# Walking a Minibinder Across the Face of LptE

LptE is a bacterial lipoprotein that works with LptD to deliver lipopolysaccharide to the outer membrane. The patch covered here centers on one helix, where V58, V59, A63 and I65 offer nonpolar surface, N62 and T69 offer polar groups, and Y66 offers a broad aromatic face. Around it lie a loop at P45–T48, strand residues Y43 and V76–S78, and a charged second helix carrying E154, E155 and K158.

Target sequence: MKRIRPNGFRLIVGSLALFFIFGCGYGFRGTVNNLPPDIQSIYIPVFTNETIESGAEVVFANALIYEFTRSRILKVVSESEAQAYISGKIKSIAVDSVTYASTSQAVERKATVTLEISCRRSDNQTILWQNQSLSRYENYKVTSDTNQTQRNKEEAIKKIAQDLSERIHNGILENF

The binder is a 78-residue minibinder that touches this patch through its first and third helices.

Starting binder sequence: DEKLKKLYSDLNFEIFKVIQQNPNMSEEEFEKVVKKLYKKLLKKYGIDEDDEEADKKFKKYYSWNVSFYRDFKKDLQQ

Structure prediction before any mutation:
Amino acid sequence: MKRIRPNGFRLIVGSLALFFIFGCGYGFRGTVNNLPPDIQSIYIPVFTNETIESGAEVVFANALIYEFTRSRILKVVSESEAQAYISGKIKSIAVDSVTYASTSQAVERKATVTLEISCRRSDNQTILWQNQSLSRYENYKVTSDTNQTQRNKEEAIKKIAQDLSERIHNGILENF
Amino acid sequence: DEKLKKLYSDLNFEIFKVIQQNPNMSEEEFEKVVKKLYKKLLKKYGIDEDDEEADKKFKKYYSWNVSFYRDFKKDLQQ
Repeated sequence: MKRIRPNGFRLIVGSLALFFIFGCGYGFRGTVNNLPPDIQSIYIPVFTNETIESGAEVVFANALIYEFTRSRILKVVSESEAQAYISGKIKSIAVDSVTYASTSQAVERKATVTLEISCRRSDNQTILWQNQSLSRYENYKVTSDTNQTQRNKEEAIKKIAQDLSERIHNGILENF
Repeated sequence: DEKLKKLYSDLNFEIFKVIQQNPNMSEEEFEKVVKKLYKKLLKKYGIDEDDEEADKKFKKYYSWNVSFYRDFKKDLQQ
């Protein structure tokens, strides 16, 4: 320890700088935000729902609130407090039968959700980010119990909402 | 309906606020708080508490979304 003192001060300073670089770099990689610096809050209302799937409009809003609340980059706030807001629309939830994967596989369906979504400034309504046709699908099993098949569909829609909300969140923050 | 859309927008915001302020609340107490918030918002938006379609939607709302609330609570405890 004593033999570090002449050049050891420079080494200690260099090591501290390297330590700070590691700590700072580690934190910054998960928090990219390219929004204008005056946008620090967001309002996320329920989506407009043009489908027969009642309640999906709330599921998509909640999945998106969860993503922003978890990331802590923007505060999720009320309409009156927000500097930006989401405008989301569920345009369709299309259902298609899936071909057999094998002779032992149960019948499956594919649910495809298509959204129209934008993020706008609250003060002047200008678009910060948008996607006019954002879609994802998820397969679900068909059973002899119609109620169970509907619950499987709802689980698929929830998984789609989780996936799309992550993509929307990242799209808004990258602001591309 | 526009009234229900606004109600659920407010409800979502209030629920996540409750979780942030009370991350250790039991599920039984959390469900009571959510029901109280919902009834308050029904009154705010002039929606009949006995409206059968509104009640069906709330039951589905809670069951479909409770996993988000559990996940958020779990994230706050880490």

Every structure and every change in binding described here was computed by a model judging predicted interfaces; nothing was measured. Each mutant was compared with the parent, the best design so far, and replaced it only if predicted to bind better.

## Helix 3, from Y66 to the E154 corner

The first mutant, Y69F/F72M, was predicted to bind the target about as avidly as the parent. Both positions are on the binder's helix 3. Y69 had hydrogen-bonded to the target's N62, and F69 only grazed it. F72 had packed against Y66 and T69, whereas M72 lay against I65 and Y66. Nonpolar contact from M72 may have offset the lost hydrogen bond, but the paired mutations cannot be separated. The parent stayed.

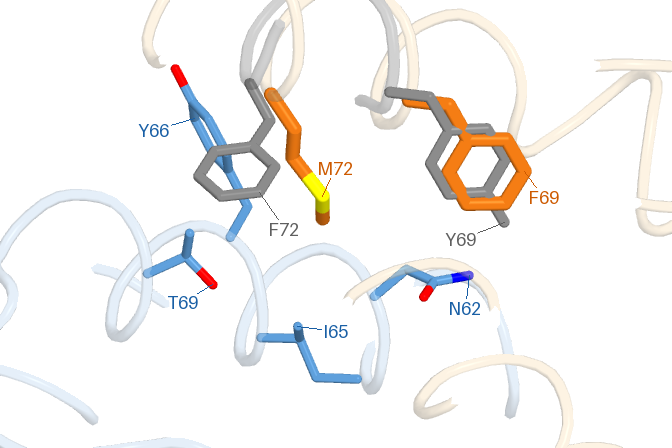
Y69F/F72M beside target residues N62, I65, Y66 and T69, with the old side chains in gray, the new ones in orange and the target's residues in blue. Dashes in these pictures mark polar contacts in a single prediction; the text counts only contacts that most of the models share.

What S9Q/W64E did to predicted binding, relative to the parent, was reduce it. On helix 1, Q9 kept S9's contact with P45 and touched V46, but lost the hydrogen bond to V46's backbone. On helix 3, W64 had covered G55, A56, V59, E154 and I157 and hydrogen-bonded to E154's backbone. E64 instead put a negative charge near E154's own. That repulsion, with the loss of a large aromatic, is a plausible cause, though S9Q may have contributed. The parent was kept.

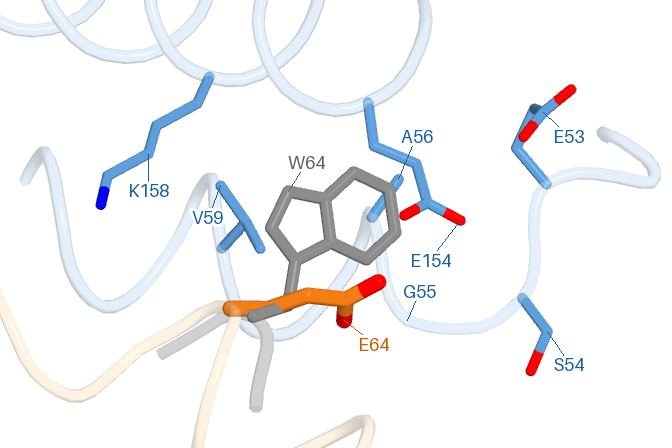
W64E near target residues G55, A56, V59 and E154.

## Both helices along N62 and Y66

With N12S/D71I introduced, the model expected steady binding. S12, on helix 1, still hydrogen-bonded to the target's N62 but gave up N12's packing on I65. On helix 3, I71 rested on Y66 just as D71 had. Elsewhere, K60 lost its hydrogen bond to S54's backbone, and F13 moved off S78. The contacts that survived at both mutated positions may explain the small effect. The parent did not change.

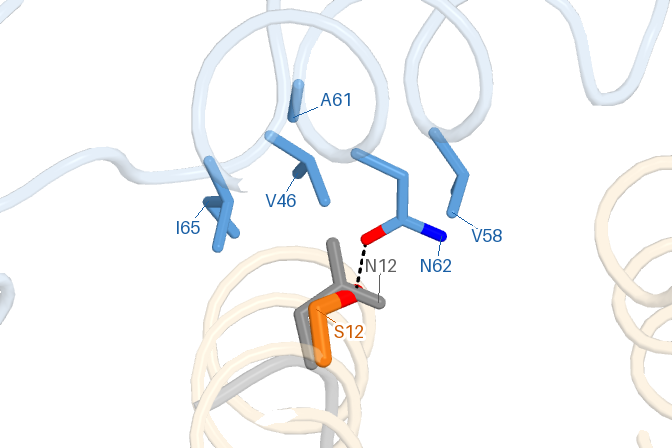
N12S near target residues V46, V58, N62 and I65.

The F68L/F72L mutant, with both mutations on helix 3, was also expected to bind about as avidly as the parent. F68 had spanned V59, N62, A63, K158 and Q162 on the target; L68 reached only A63 and Y66. L72 kept F72's contacts with Y66 and T69 and added R70. Leucine is smaller than phenylalanine but still nonpolar, which may be why the pair was tolerated. The same parent went forward.

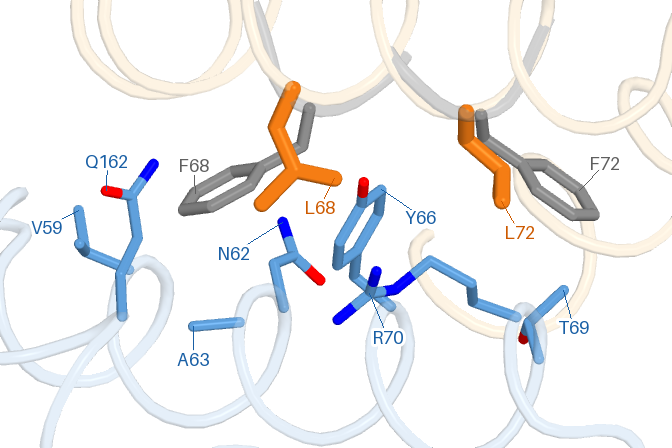
F68L/F72L facing target residues V59, A63, Y66, T69 and R70.

## The C-terminal loop and the central phenylalanines

The effect of L76Y on predicted binding was to reduce it. Position 76 sits in the loop after helix 3. L76 had only brushed the target's R72, and Y76 made no steady contact at all. So little was touching before or after that the contacts do not really explain the drop. The parent stayed in place.

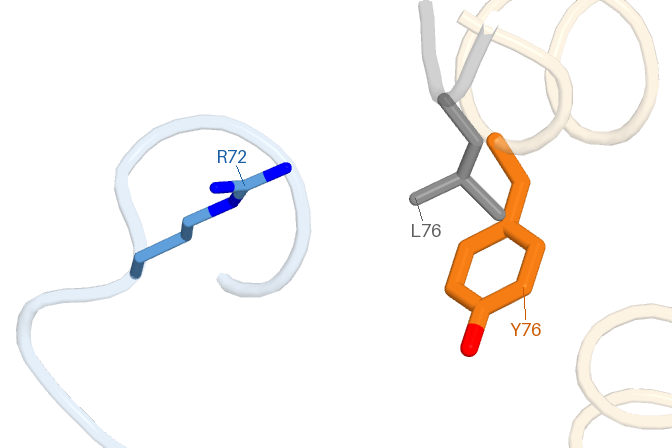
L76Y near target residue R72.

With F16L/F68R, the model foresaw much looser binding. On helix 1, F16 had packed against N62, I65 and Y66; L16 kept I65 and shifted toward T69 and V76. On helix 3, R68 gained a hydrogen bond to N62 and touched Y66, but abandoned V59, A63, K158 and Q162. W64 also lost its contact with G55 and its hydrogen bond to E154's backbone. A charged arginine is a poor replacement for a phenylalanine on nonpolar V59 and A63, which may account for much of the loss, but F16L changed at the same time. The parent was retained.

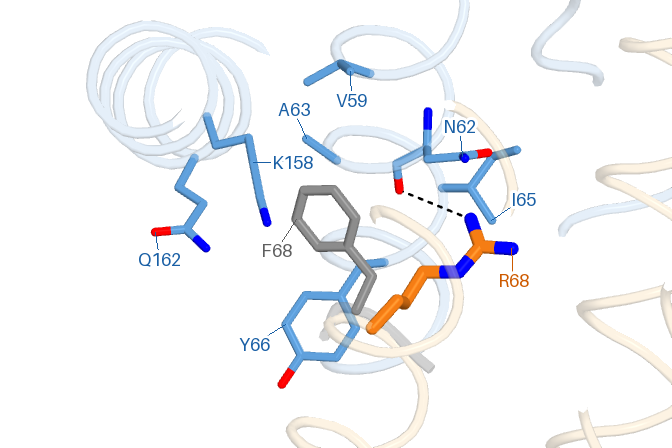
F68R near target residues V59, N62, A63 and Y66.

The F72Y/L76F mutant was predicted to bind the target more avidly than the parent. Y72 made less direct contact than F72, merely grazing T69. F76, by contrast, packed against Y66, T69 and R70, where L76 had barely touched R72. Helix 1 resettled too: K5 reached T48 and F16 reached V76, though F16 left Y66. The new aromatic contact at 76 is the likeliest source of the gain, but the mutations were never tested apart. This mutant became the parent.

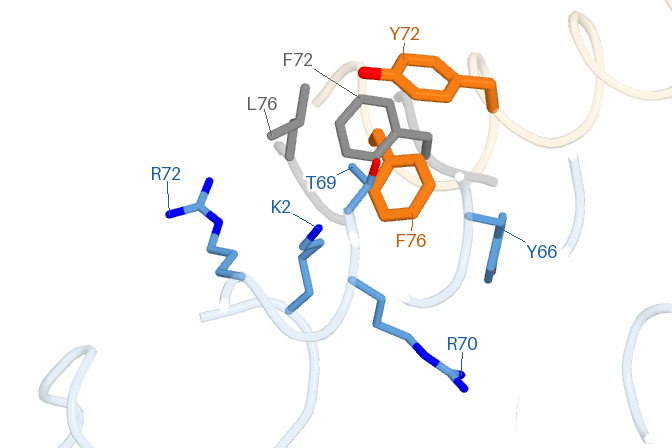
F72Y/L76F near target residues Y66, T69, R70 and R72.

## Helix 1 over the strands and the V46 loop

What F13L did to predicted binding was reduce it. In the new parent, F13 on helix 1 packed against the target's strand residues V76, V77 and S78. L13 held V77 and S78 and touched Y43, but lost V76. Neighboring N65 gained a hydrogen bond to N62, yet this did not make up the difference. With only one mutation, the inference is fairly direct: leucine's smaller side chain probably covers the valines less well. The parent held.

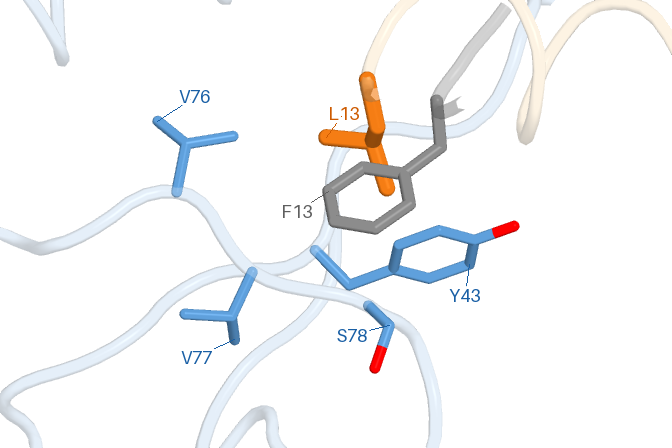
F13L against target residues Y43, V76, V77 and S78.

Introducing K5H was expected to give tighter binding. K5, near the start of helix 1, had packed against V46 and T48. H5 stayed on T48 and hydrogen-bonded to V46's backbone. F16 returned to Y66 and W64 touched A56, while K57 lost its salt bridge with E57. The new hydrogen bond at the loop may explain the gain, although the contacts shifted in several places. K5H was carried forward, joining F72Y/L76F in the parent.

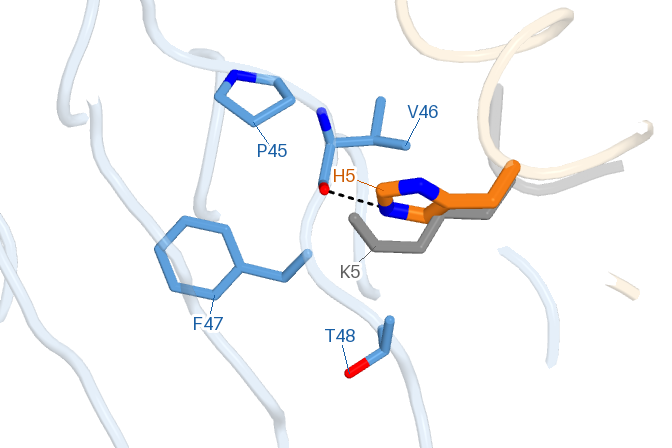
K5H at the target loop, near V46 and T48.

The F13L/N65Y mutant was predicted to bind less avidly than this parent. L13 touched I65 and V77 but lost V76 and S78. On helix 3, N65 had packed on V58 and hydrogen-bonded to N62; Y65 only skimmed V58 and made no such bond. Reduced nonpolar cover and a lost polar partner both fit the decline, and the pair does not show which mattered more. The parent was unchanged.

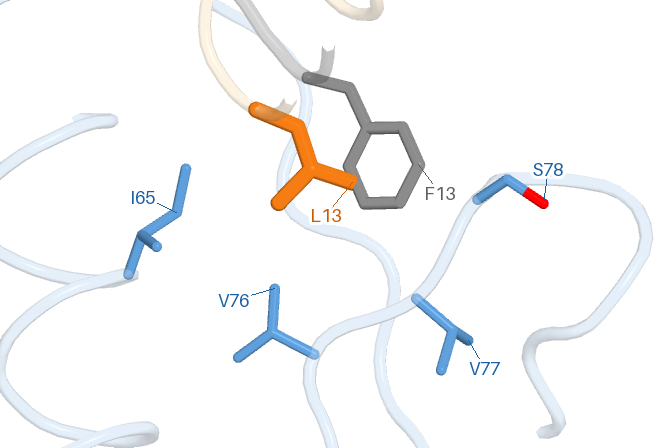
F13L near target residues I65, V76, V77 and S78.

## F16, N12 and N65 on the central helix

F16Y was predicted to do essentially nothing to binding relative to the parent. Y16 kept all of F16's contacts, with I65, Y66 and V76, and added both packing and a hydrogen bond at T69. Meanwhile F68, on helix 3, lost V59. Keeping the aromatic ring probably preserved binding, while the extra hydrogen bond brought no visible net benefit. The parent stayed.

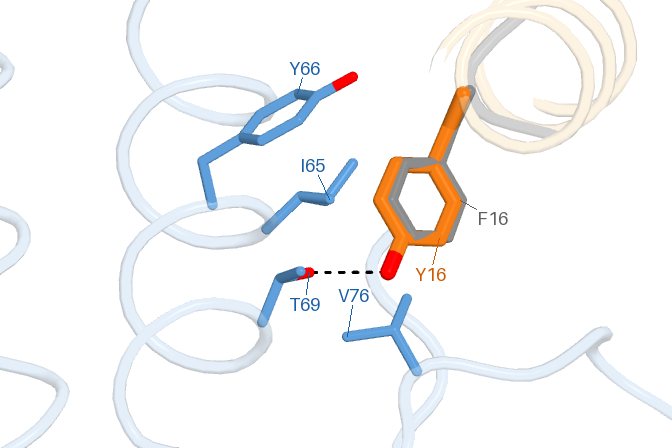
F16Y near target residues I65, Y66, T69 and V76.

For F16M/I19M, the prediction was looser binding. M16 still packed against I65 and V76, but it lost Y66. One turn further along helix 1, I19 had only skimmed Y66, and M19 had no steady contact. F13 also came off V76. Methionine is nonpolar but has no aromatic ring to set against Y66, which may be the main cost; I19M cannot be ruled out as a contributor. The parent remained.

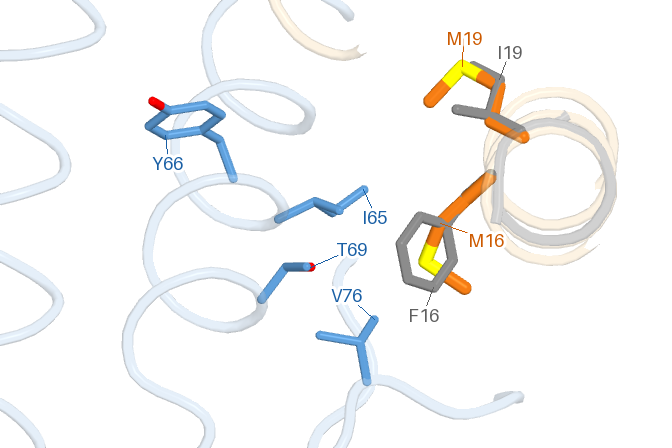
F16M/I19M near target residues I65, Y66 and V76.

The N12S/N65Y mutant should, by the same modelling, bind less avidly than the parent. N12 had packed on V46 and hydrogen-bonded to N62; S12 only grazed its surroundings. Y65 kept N65's packing on V58 but not its hydrogen bond to N62. With both hydrogen bonds gone, N62 was left without its two polar partners at these positions, a reasonable explanation for the decline. The parent was kept.

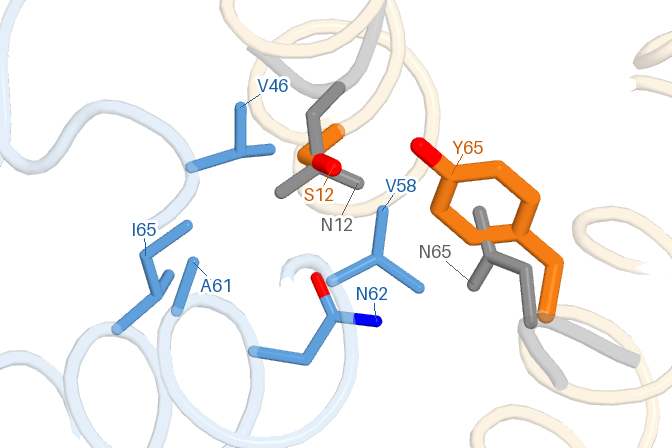
N12S/N65Y around target residues V46, V58, N62 and I65.

## W64, K60 and F68 near the charged helix

The effect of W64F/Q78R on predicted binding was essentially nothing. F64 kept G55, V59 and E154 but lost A56, I157 and W64's hydrogen bond to S54's backbone. At the end of the chain, neither Q78 nor R78 had a steady contact. Elsewhere, K57 and K60 formed salt bridges with E57 and E154. These, together with the aromatic ring kept at 64, may have balanced the losses. The parent stayed.

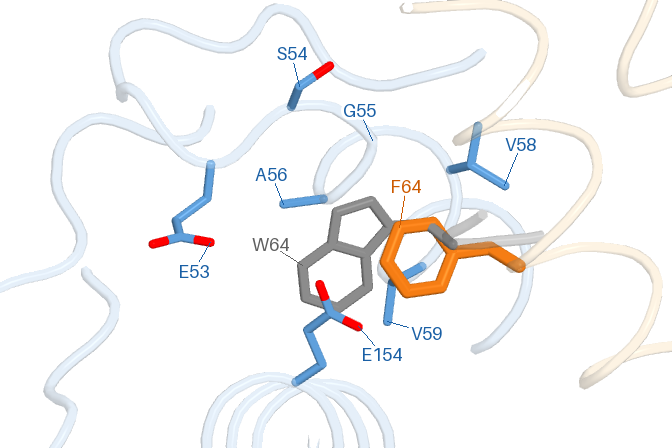
W64F near target residues S54, G55, A56, V59 and E154.

With K60S/F68R, the model expected much looser binding. S60 still packed on S54 and gained a hydrogen bond to its backbone. R68 hydrogen-bonded to N62 but lost F68's packing on V59, A63 and Y66. Since S60 kept its local contact, the likelier cause is again a charged side chain replacing an aromatic on a largely nonpolar patch, though the pair leaves some doubt. The parent held.

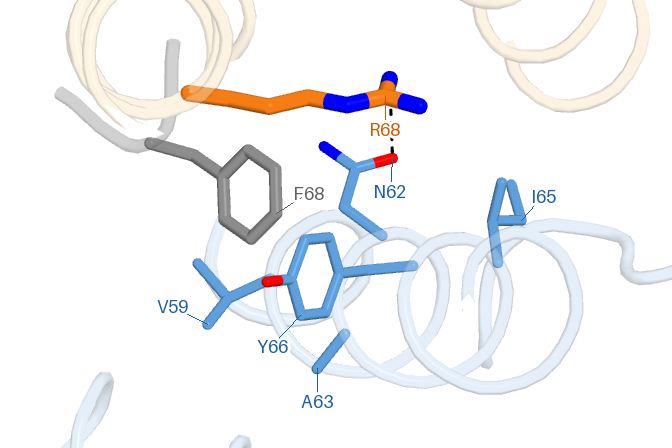
F68R near target residues V59, N62, A63 and Y66.

The F13L/K60E mutant was predicted to bind far less avidly than the parent. L13 lost V76, V77 and S78, touching only Y43. E60 made no steady contact, where K60 had packed on S54. F13L alone had cost less, so K60E may have added to the damage, perhaps because a negative charge suits the neighborhood of E154 poorly. The parent was not replaced.

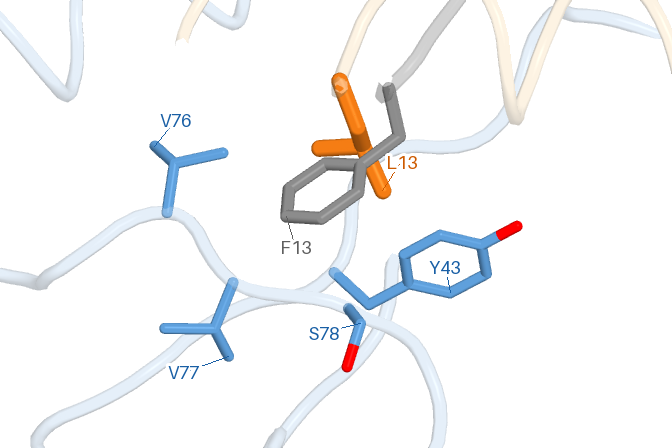
F13L near target residues Y43, V76, V77 and S78.

## What this target wants from a binder

The best design overall was therefore the starting binder with K5H/F72Y/L76F, predicted to bind far more avidly than the start.

Final binder sequence: DEKLHKLYSDLNFEIFKVIQQNPNMSEEEFEKVVKKLYKKLLKKYGIDEDDEEADKKFKKYYSWNVSFYRDYKKDFQQ

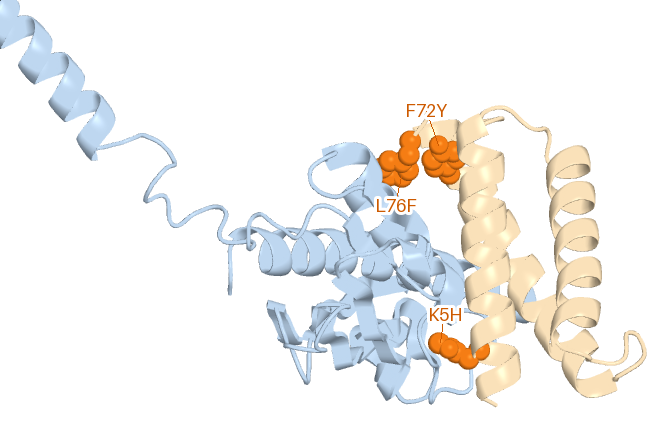
The whole final complex, with the target in pale blue, the binder in pale orange and the side chains that differ from the start as orange spheres.

The predictions favor a row of aromatic side chains across the patch. Position 13 wants phenylalanine against V76, V77 and S78; leucine lowered predicted binding every time, including on its own. Position 16 suits phenylalanine or tyrosine beside I65 and Y66, while leucine and methionine appeared only in weaker pairs. Position 64 seems to need an aromatic near G55 and V59, with tryptophan and phenylalanine about equal.

Position 68 calls for a nonpolar side chain over A63 and its neighbors. Phenylalanine served well and leucine was tolerated in one pair, but both pairs containing arginine fell sharply. At 76, phenylalanine is favored and tyrosine is not, although phenylalanine arrived together with F72Y. Position 72 looks forgiving: methionine, leucine and tyrosine all appeared in pairs that held steady or improved.

Polar groups matter at the edges. Histidine at 5 is favored over lysine beside V46 and T48. Asparagine at 65 looks worth keeping for N62, since both pairs with tyrosine there declined. Asparagine at 12 is the safer choice, though serine was harmless in one pair.

Finally, the predictions advise against acidic side chains at 64 and 60, near E154, and against arginine at 68. Each of those warnings comes from paired mutations, so each is a strong suspicion rather than an isolated result.